# Interface changes in an antibody Fv against a COQ10 START domain protein

The target is the coenzyme Q-binding protein COQ10 START domain-containing protein from Bacteroidota.

Target sequence: MRLDLQTPVAGDYRQVLARFDRSLFEQLTPPGAKVELVRFDGSHKGDVVHIRLHLPLLPAQDWVSHITDEGETEERAWFVDEGRQLPFFLRQWKHQHIVENRGASCVIIDRIDFGTPGWLPAFLLWPVLWAQFAFRKPVYRRVFGRT

Starting Fv, numbered sequentially along each chain: VH: EVKLEESGGGLVQPGGSMKLSCAASGFTFSRHFMDWVRQSPEKGLEWVAEIKKKSNGYAIHYAESVKGRFTVSRDDSKSSVYLQMNSLRAEDTGIYYCSGINFEYWGQGTLVTVSA VL: QVVLTQSPGIMSASPGEKVTITCSASSSVPLLYWFQQKPGTSPKLWIYSNRPFDSGVPARFRGSGSGTSYSLTISRMEAEDAATYYCQQYHDNLWTFGGGTKLEIK

Computed backbone of the complex, before any changes:
Amino acid sequence: MRLDLQTPVAGDYRQVLARFDRSLFEQLTPPGAKVELVRFDGSHKGDVVHIRLHLPLLPAQDWVSHITDEGETEERAWFVDEGRQLPFFLRQWKHQHIVENRGASCVIIDRIDFGTPGWLPAFLLWPVLWAQFAFRKPVYRRVFGRT
Amino acid sequence: EVKLEESGGGLVQPGGSMKLSCAASGFTFSRHFMDWVRQSPEKGLEWVAEIKKKSNGYAIHYAESVKGRFTVSRDDSKSSVYLQMNSLRAEDTGIYYCSGINFEYWGQGTLVTVSA
Amino acid sequence: QVVLTQSPGIMSASPGEKVTITCSASSSVPLLYWFQQKPGTSPKLWIYSNRPFDSGVPARFRGSGSGTSYSLTISRMEAEDAATYYCQQYHDNLWTFGGGTKLEIK
């Protein structure tokens, strides 16, 4: 199942993607979430990002993503992370981080393909994930500026 | 094509010193961590050291077995990583590999023999 | 420092047999890699955690496990699968390898 969220922001698309660093990642974490950042290499191919989710009454949930692709053209710049170890409610995770050129401005695209285990229909998780990633929009506008 | 090539191995007496080099090509070297891994018949594969990249402050970590004796360094302008080995012991004998891009790529290895 | 113990040290399998190699960790680890190495060659990254590294790894290879207990399974042994397999983990900026499992074809 797919989520596709787009956030117009000010600035050059190459520079916007280059600022997808540890500082931005920490700001994109929702307040009150109990998330431990175990490893953060960066956003280049071969880099690993490992977070640990602390949920009440459950063992800690490890979420390990590997950066599997990156690139740049005149129209966009991107990197892709793919889940290698996922929380119990996910079986597949692919997140394309795309910044598309709009001349004097750009659009940040969060394109997520996810799968769930058989006991959890994906359409039930979709609105939850949408809400979680929609919280990124005001952060992006604050960090990079509004169009 | 990604290519890693180790050099500088050979025979050395216990207590001696040796410096290994690894030349990299086919990728943007400064964007990736680099690791040294050694192999012997007795112990198999053994991770030795990792040097991180510029965006991570070039942080360095060593296996306990080599800490204080080995020094890893890198020169991003030459796309090269180095391993300075001091106070060498018989148990340091093995094939030394450099590895990059989260262990996706490995060199052919260079043999280090520590023997009286 | 986390110690990885692989079992068995050596095993043989006939073509078509299911093969299971285990890797036990001295403390809980969330991430474990598997490497394949054939004689005279450098190790190859084979399994990222519980998934094949890339499409070049045959679908018959599967990783599984969590915490302190992990395994590598080959659903149907083929002659080309004869190799030494190493597990590897990362914890607190330190990598460690298991002792290896030599898999031979009967």

Every structure and outcome here reflects a computed prediction of the interface rather than a laboratory measurement.

## Trial 1: heavy asparagine 56 to alanine

Heavy Asn56, in CDR-H2, only grazes target Phe40 and Asp41. With alanine there, predicted affinity falls sharply, and the starting design remains the current lead.

The variant cannot be placed reliably on the target. Such faint contacts do not explain so large a loss, though the asparagine may help shape its loop.

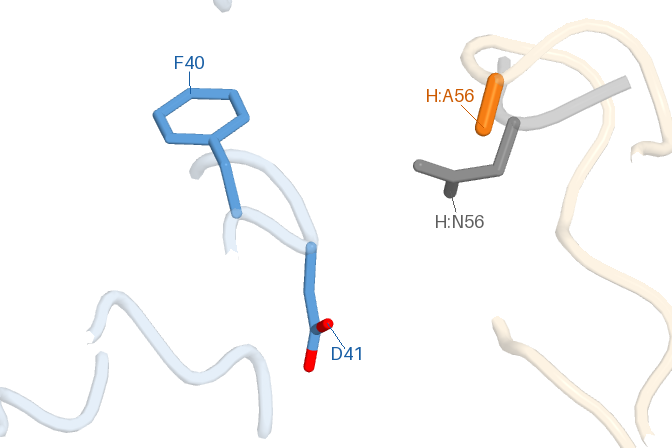
Heavy asparagine 56 (gray) to alanine (orange), with target Phe40 and Asp41 in blue. In every panel, a dashed line is a polar contact in that particular model; only those that persist from model to model count as bonds in the text.

## Trial 2: light proline 30 to isoleucine

Light Pro30, in CDR-L1, rests against target His50 and Asp62. Isoleucine is favored by the calculation, and this variant becomes the current lead.

Light Ile30 touches the same two residues, so no new partner accounts for the gain. Its larger, branched side chain may fit this strand surface more closely, or removing proline may let the backbone relax.

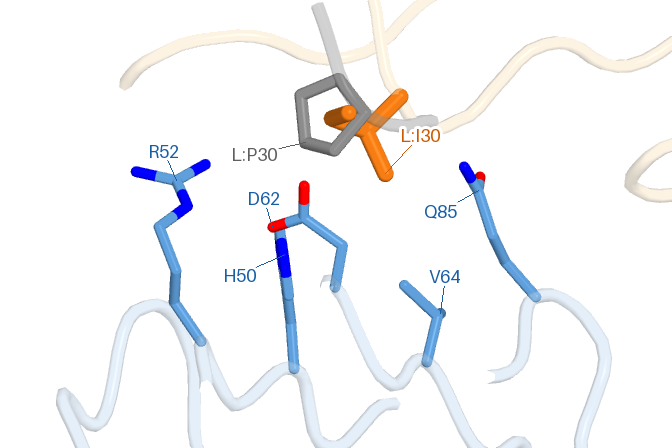
Light proline 30 to isoleucine, near target His50 and Asp62.

## Trial 3: heavy arginine 31 to lysine

In CDR-H1, heavy Arg31 lies against target His44 and forms a salt bridge with target Glu70. Lysine leaves predicted affinity about the same, so the current lead keeps arginine.

Lysine retains the histidine contact but loses the salt bridge, while heavy Asn102 gains a hydrogen bond to the backbone of target Gly46. Either these effects offset each other or the bridge contributes little.

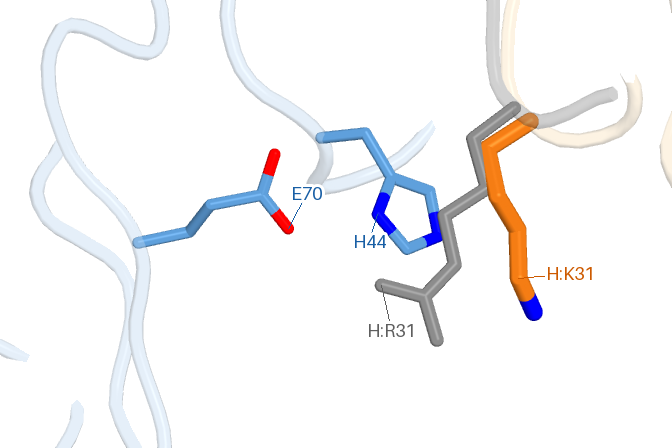
Heavy arginine 31 to lysine, with target His44 and Glu70.

## Trial 4: light leucine 31 to glutamate

Light Leu31, in CDR-L1, makes a hydrophobic contact with target Val64. Predicted affinity rises with glutamate, and the change joins light Ile30 in the current lead.

Light Glu31 still touches the valine and adds a salt bridge to target Arg39, which also comes into contact with light Trp95. Glutamate probably suits this spot because its methylene groups preserve the nonpolar contact while its carboxylate reaches a positive charge.

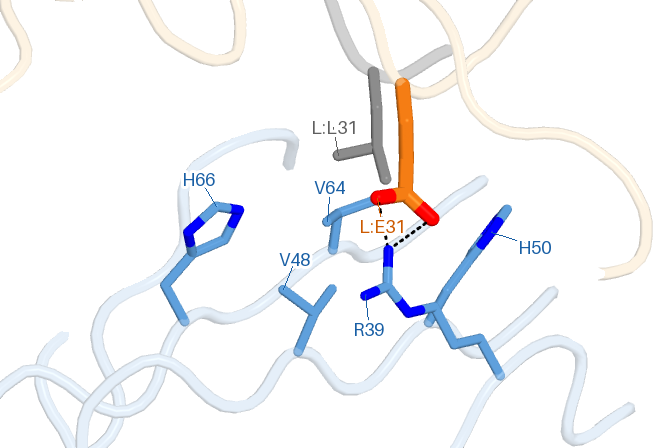
Light leucine 31 to glutamate, near target Arg39, His50 and Val64.

## Trial 5: light isoleucine 30 to alanine

Light Ile30 sits against target His50 and Asp62. Trimming it to alanine is predicted to be harmful, and isoleucine stays.

Alanine reaches only the aspartate, and a new hydrogen bond from light Tyr48, a framework residue, to target His66 does not compensate. Since isoleucine beats both proline and alanine, its bulk is a likelier advantage than the mere absence of proline.

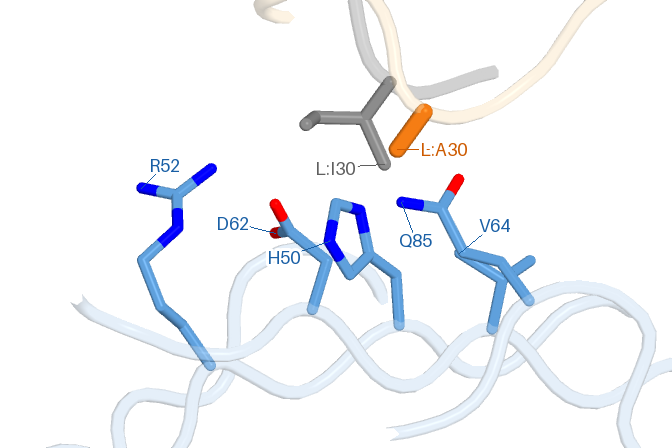
Light isoleucine 30 to alanine, beside target His50 and Asp62.

## Trial 6: heavy serine 55 to asparagine

Heavy Ser55, in CDR-H2, has only marginal contact with target Asp41. Asparagine is predicted to be harmless but offers no advantage, so it is not carried forward.

The new side chain finds no consistent partner on the target, which suggests that this position is peripheral.

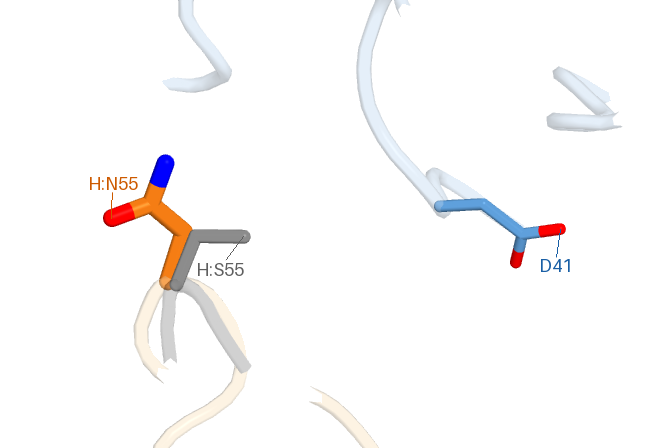
Heavy serine 55 to asparagine, with target Asp41.

## Trial 7: light glutamate 31 to valine

Light Glu31 pairs with target Arg39 and leans on target Val64. Predicted affinity is lower with valine, so the current lead is unchanged.

The hydrophobic contact survives, and light Ile30 now touches target Gln85. However, target Arg39 loses both its salt bridge and its contact with light Trp95. Like the original leucine, valine has no way to pair with that charge, which probably explains the drop.

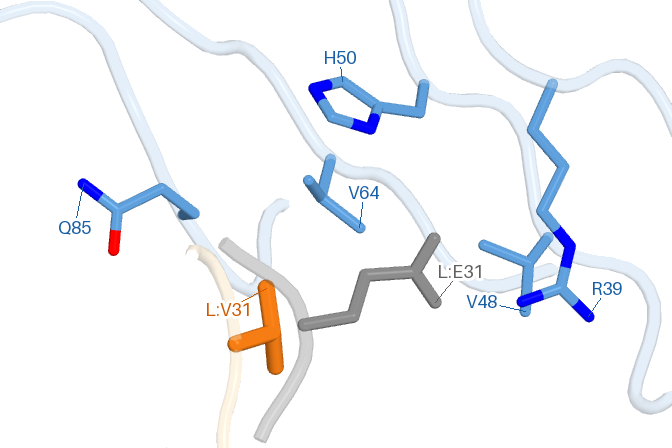
Light glutamate 31 to valine, near target Arg39, Val64 and Gln85.

## Trial 8: light glutamate 31 to glutamine

The same light Glu31, bridging to target Arg39 and touching target Val64, now becomes its neutral amide counterpart. The change is disfavored by the calculation, and glutamate is kept.

Glutamine preserves the valine contact and hydrogen bonds to target Arg39 and His50. Because the two side chains are so similar in shape, the comparison points to the negative charge as the useful feature. Neutral hydrogen bonds apparently cannot replace it here.

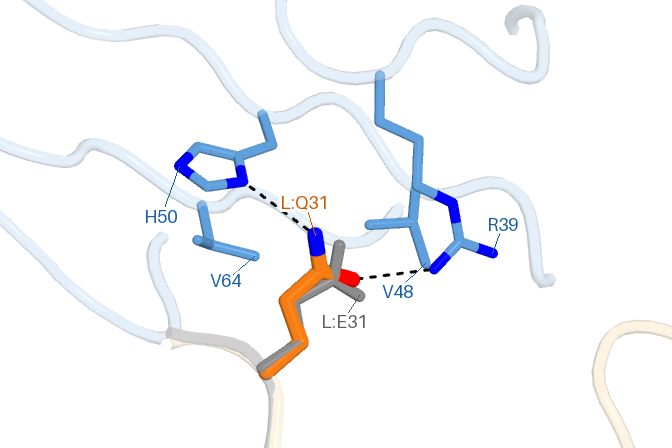
Light glutamate 31 to glutamine, with target Arg39, His50 and Val64.

## Trial 9: light tryptophan 95 to tyrosine

Light Trp95, in CDR-L3, lies against target Arg39. With tyrosine, predicted affinity is higher, and the change enters the current lead.

Light Tyr95 hydrogen bonds to that arginine. Elsewhere, heavy Asn56 gains a hydrogen bond to the backbone of target Asp41, and heavy Ile101 meets target Lys45. The hydroxyl probably suits the arginine's polar tip, and the smaller ring may also let the heavy chain settle closer.

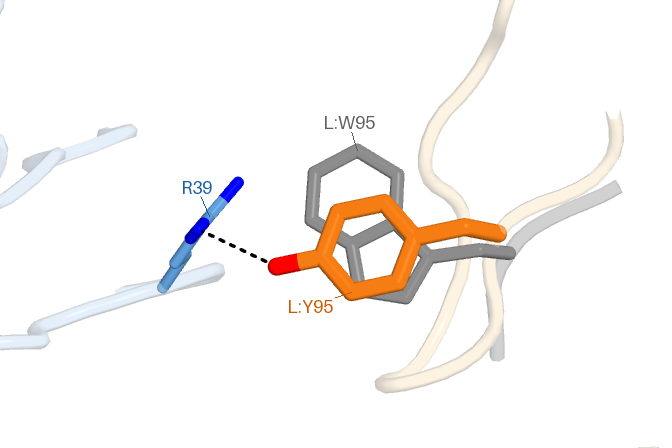
Light tryptophan 95 to tyrosine, beside target Arg39.

## Trial 10: heavy phenylalanine 33 to leucine

Heavy Phe33, in CDR-H1, presses against Asp41 in a target loop. Predicted affinity falls steeply with leucine, and the current lead retains phenylalanine.

Leucine hardly reaches the aspartate, and a hydrogen bond that the current lead makes between heavy Asn102 and the backbone of target Gly46 disappears. The flat ring may support the fit against this region in a way that a smaller, branched side chain cannot.

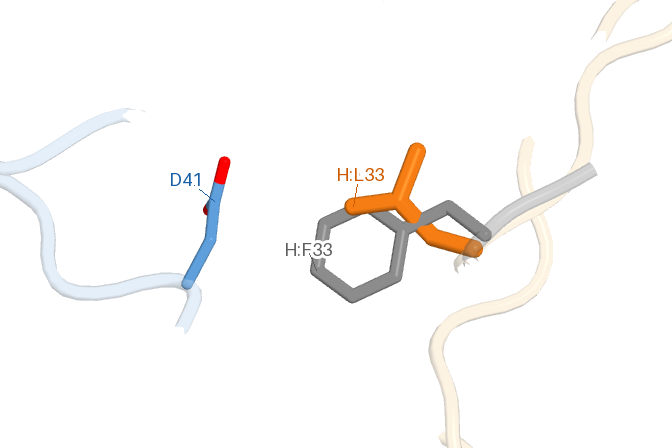
Heavy phenylalanine 33 to leucine, next to target Asp41.

## Trial 11: heavy arginine 31 to glutamine

In the current lead, heavy Arg31 touches target His44 but no longer bridges to target Glu70. Glutamine makes essentially no difference to predicted affinity and is not adopted.

It keeps the histidine contact and adds a hydrogen bond to the same residue. That bond may merely replace one with water, and a positive charge seems unnecessary here.

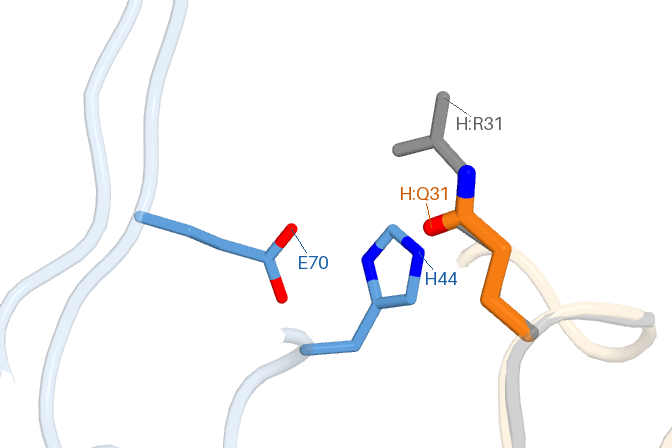
Heavy arginine 31 to glutamine, with target His44 and Glu70.

## Trial 12: light arginine 51 to serine

Light Arg51, in CDR-L2, sits near the similarly charged target Arg84 and hydrogen bonds to the backbone of target Arg91. The change to serine is predicted to be neutral, so arginine remains.

Serine just brushes target Arg84 and lacks the backbone bond. Relief from charge repulsion may roughly cancel the cost of losing that bond.

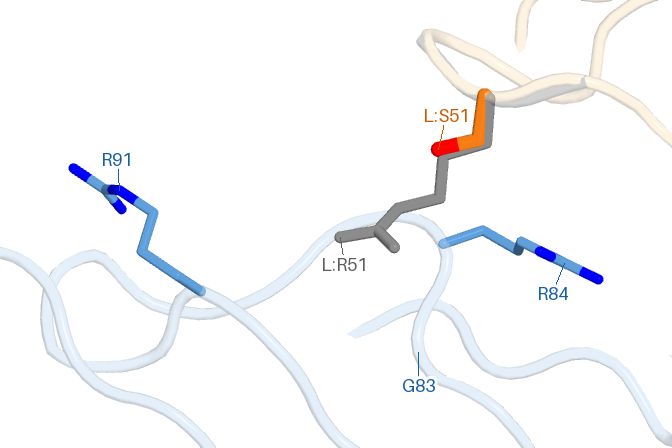
Light arginine 51 to serine, near target Gly83, Arg84 and Arg91.

## Trial 13: heavy isoleucine 101 to leucine

Heavy Ile101, in CDR-H3, rests on target Lys45. Predicted affinity holds steady with leucine, and the current lead keeps isoleucine.

Leucine makes the same contact, suggesting that either branching pattern offers the lysine an adequate nonpolar surface.

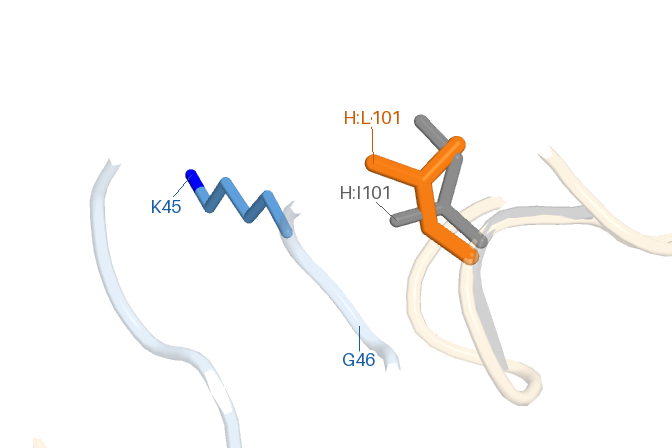
Heavy isoleucine 101 to leucine, beside target Lys45 and Gly46.

## Trial 14: heavy arginine 31 to leucine

Heavy Arg31, still against target His44, is replaced by nonpolar leucine. The calculation shows no real preference, so arginine stays.

Leucine also touches the histidine. Since lysine, glutamine and leucine each match arginine, this contact appears to depend little on charge or polarity.

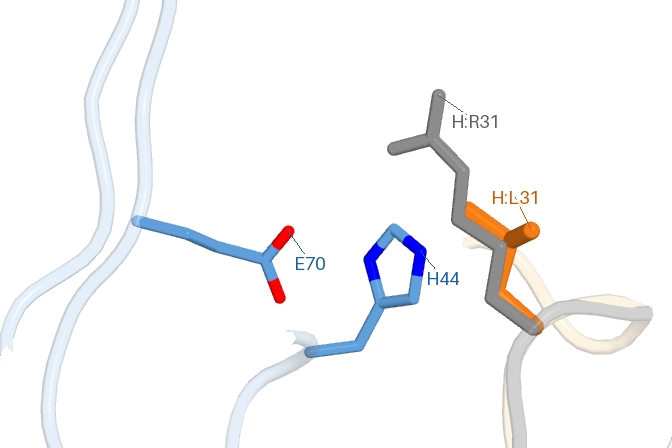
Heavy arginine 31 to leucine, with target His44 and Glu70.

## The final design and what the predictions favor

The best design is the current lead from trial 9, which combines light proline 30 to isoleucine, light leucine 31 to glutamate and light tryptophan 95 to tyrosine. Its predicted affinity is far higher than that of the starting design, and its interface is modelled with confidence.

Final Fv: VH: EVKLEESGGGLVQPGGSMKLSCAASGFTFSRHFMDWVRQSPEKGLEWVAEIKKKSNGYAIHYAESVKGRFTVSRDDSKSSVYLQMNSLRAEDTGIYYCSGINFEYWGQGTLVTVSA VL: QVVLTQSPGIMSASPGEKVTITCSASSSVIELYWFQQKPGTSPKLWIYSNRPFDSGVPARFRGSGSGTSYSLTISRMEAEDAATYYCQQYHDNLYTFGGGTKLEIK

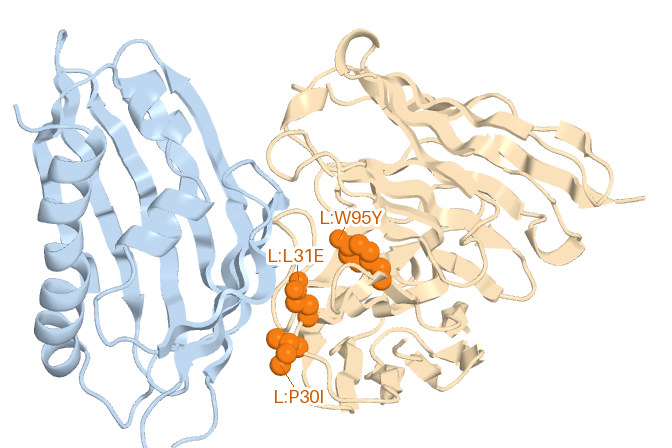
The final complex, with the target in pale blue, the binder in pale orange and the side chains that differ from the start as orange spheres.

On the light chain, the predictions favor complementary partners for target Arg39: a negative charge at position 31 and a hydrogen-bonding tyrosine at 95. At light position 30, they favor a bulky aliphatic side chain spanning target His50 and Asp62. Light Tyr90 also touches target Arg39, and light Tyr33 and Tyr48 meet target His66, but these tyrosines are untested.

On the heavy chain, the predictions favor keeping the ring of Phe33 and the amide of Asn56, both next to target Asp41. The final model also has salt bridges from heavy Lys53 to target Asp47 and from heavy Glu104 to target Lys45, plus hydrogen bonds from heavy His32 and Asn102 to the target backbone, though no trial changes these binder residues. Heavy positions 31, 55 and 101 and light position 51 tolerate the replacements tried without benefiting from them.

The changes to avoid, according to the predictions, are alanine at light 30, an uncharged residue at light 31 and, above all, leucine at heavy 33 or alanine at heavy 56.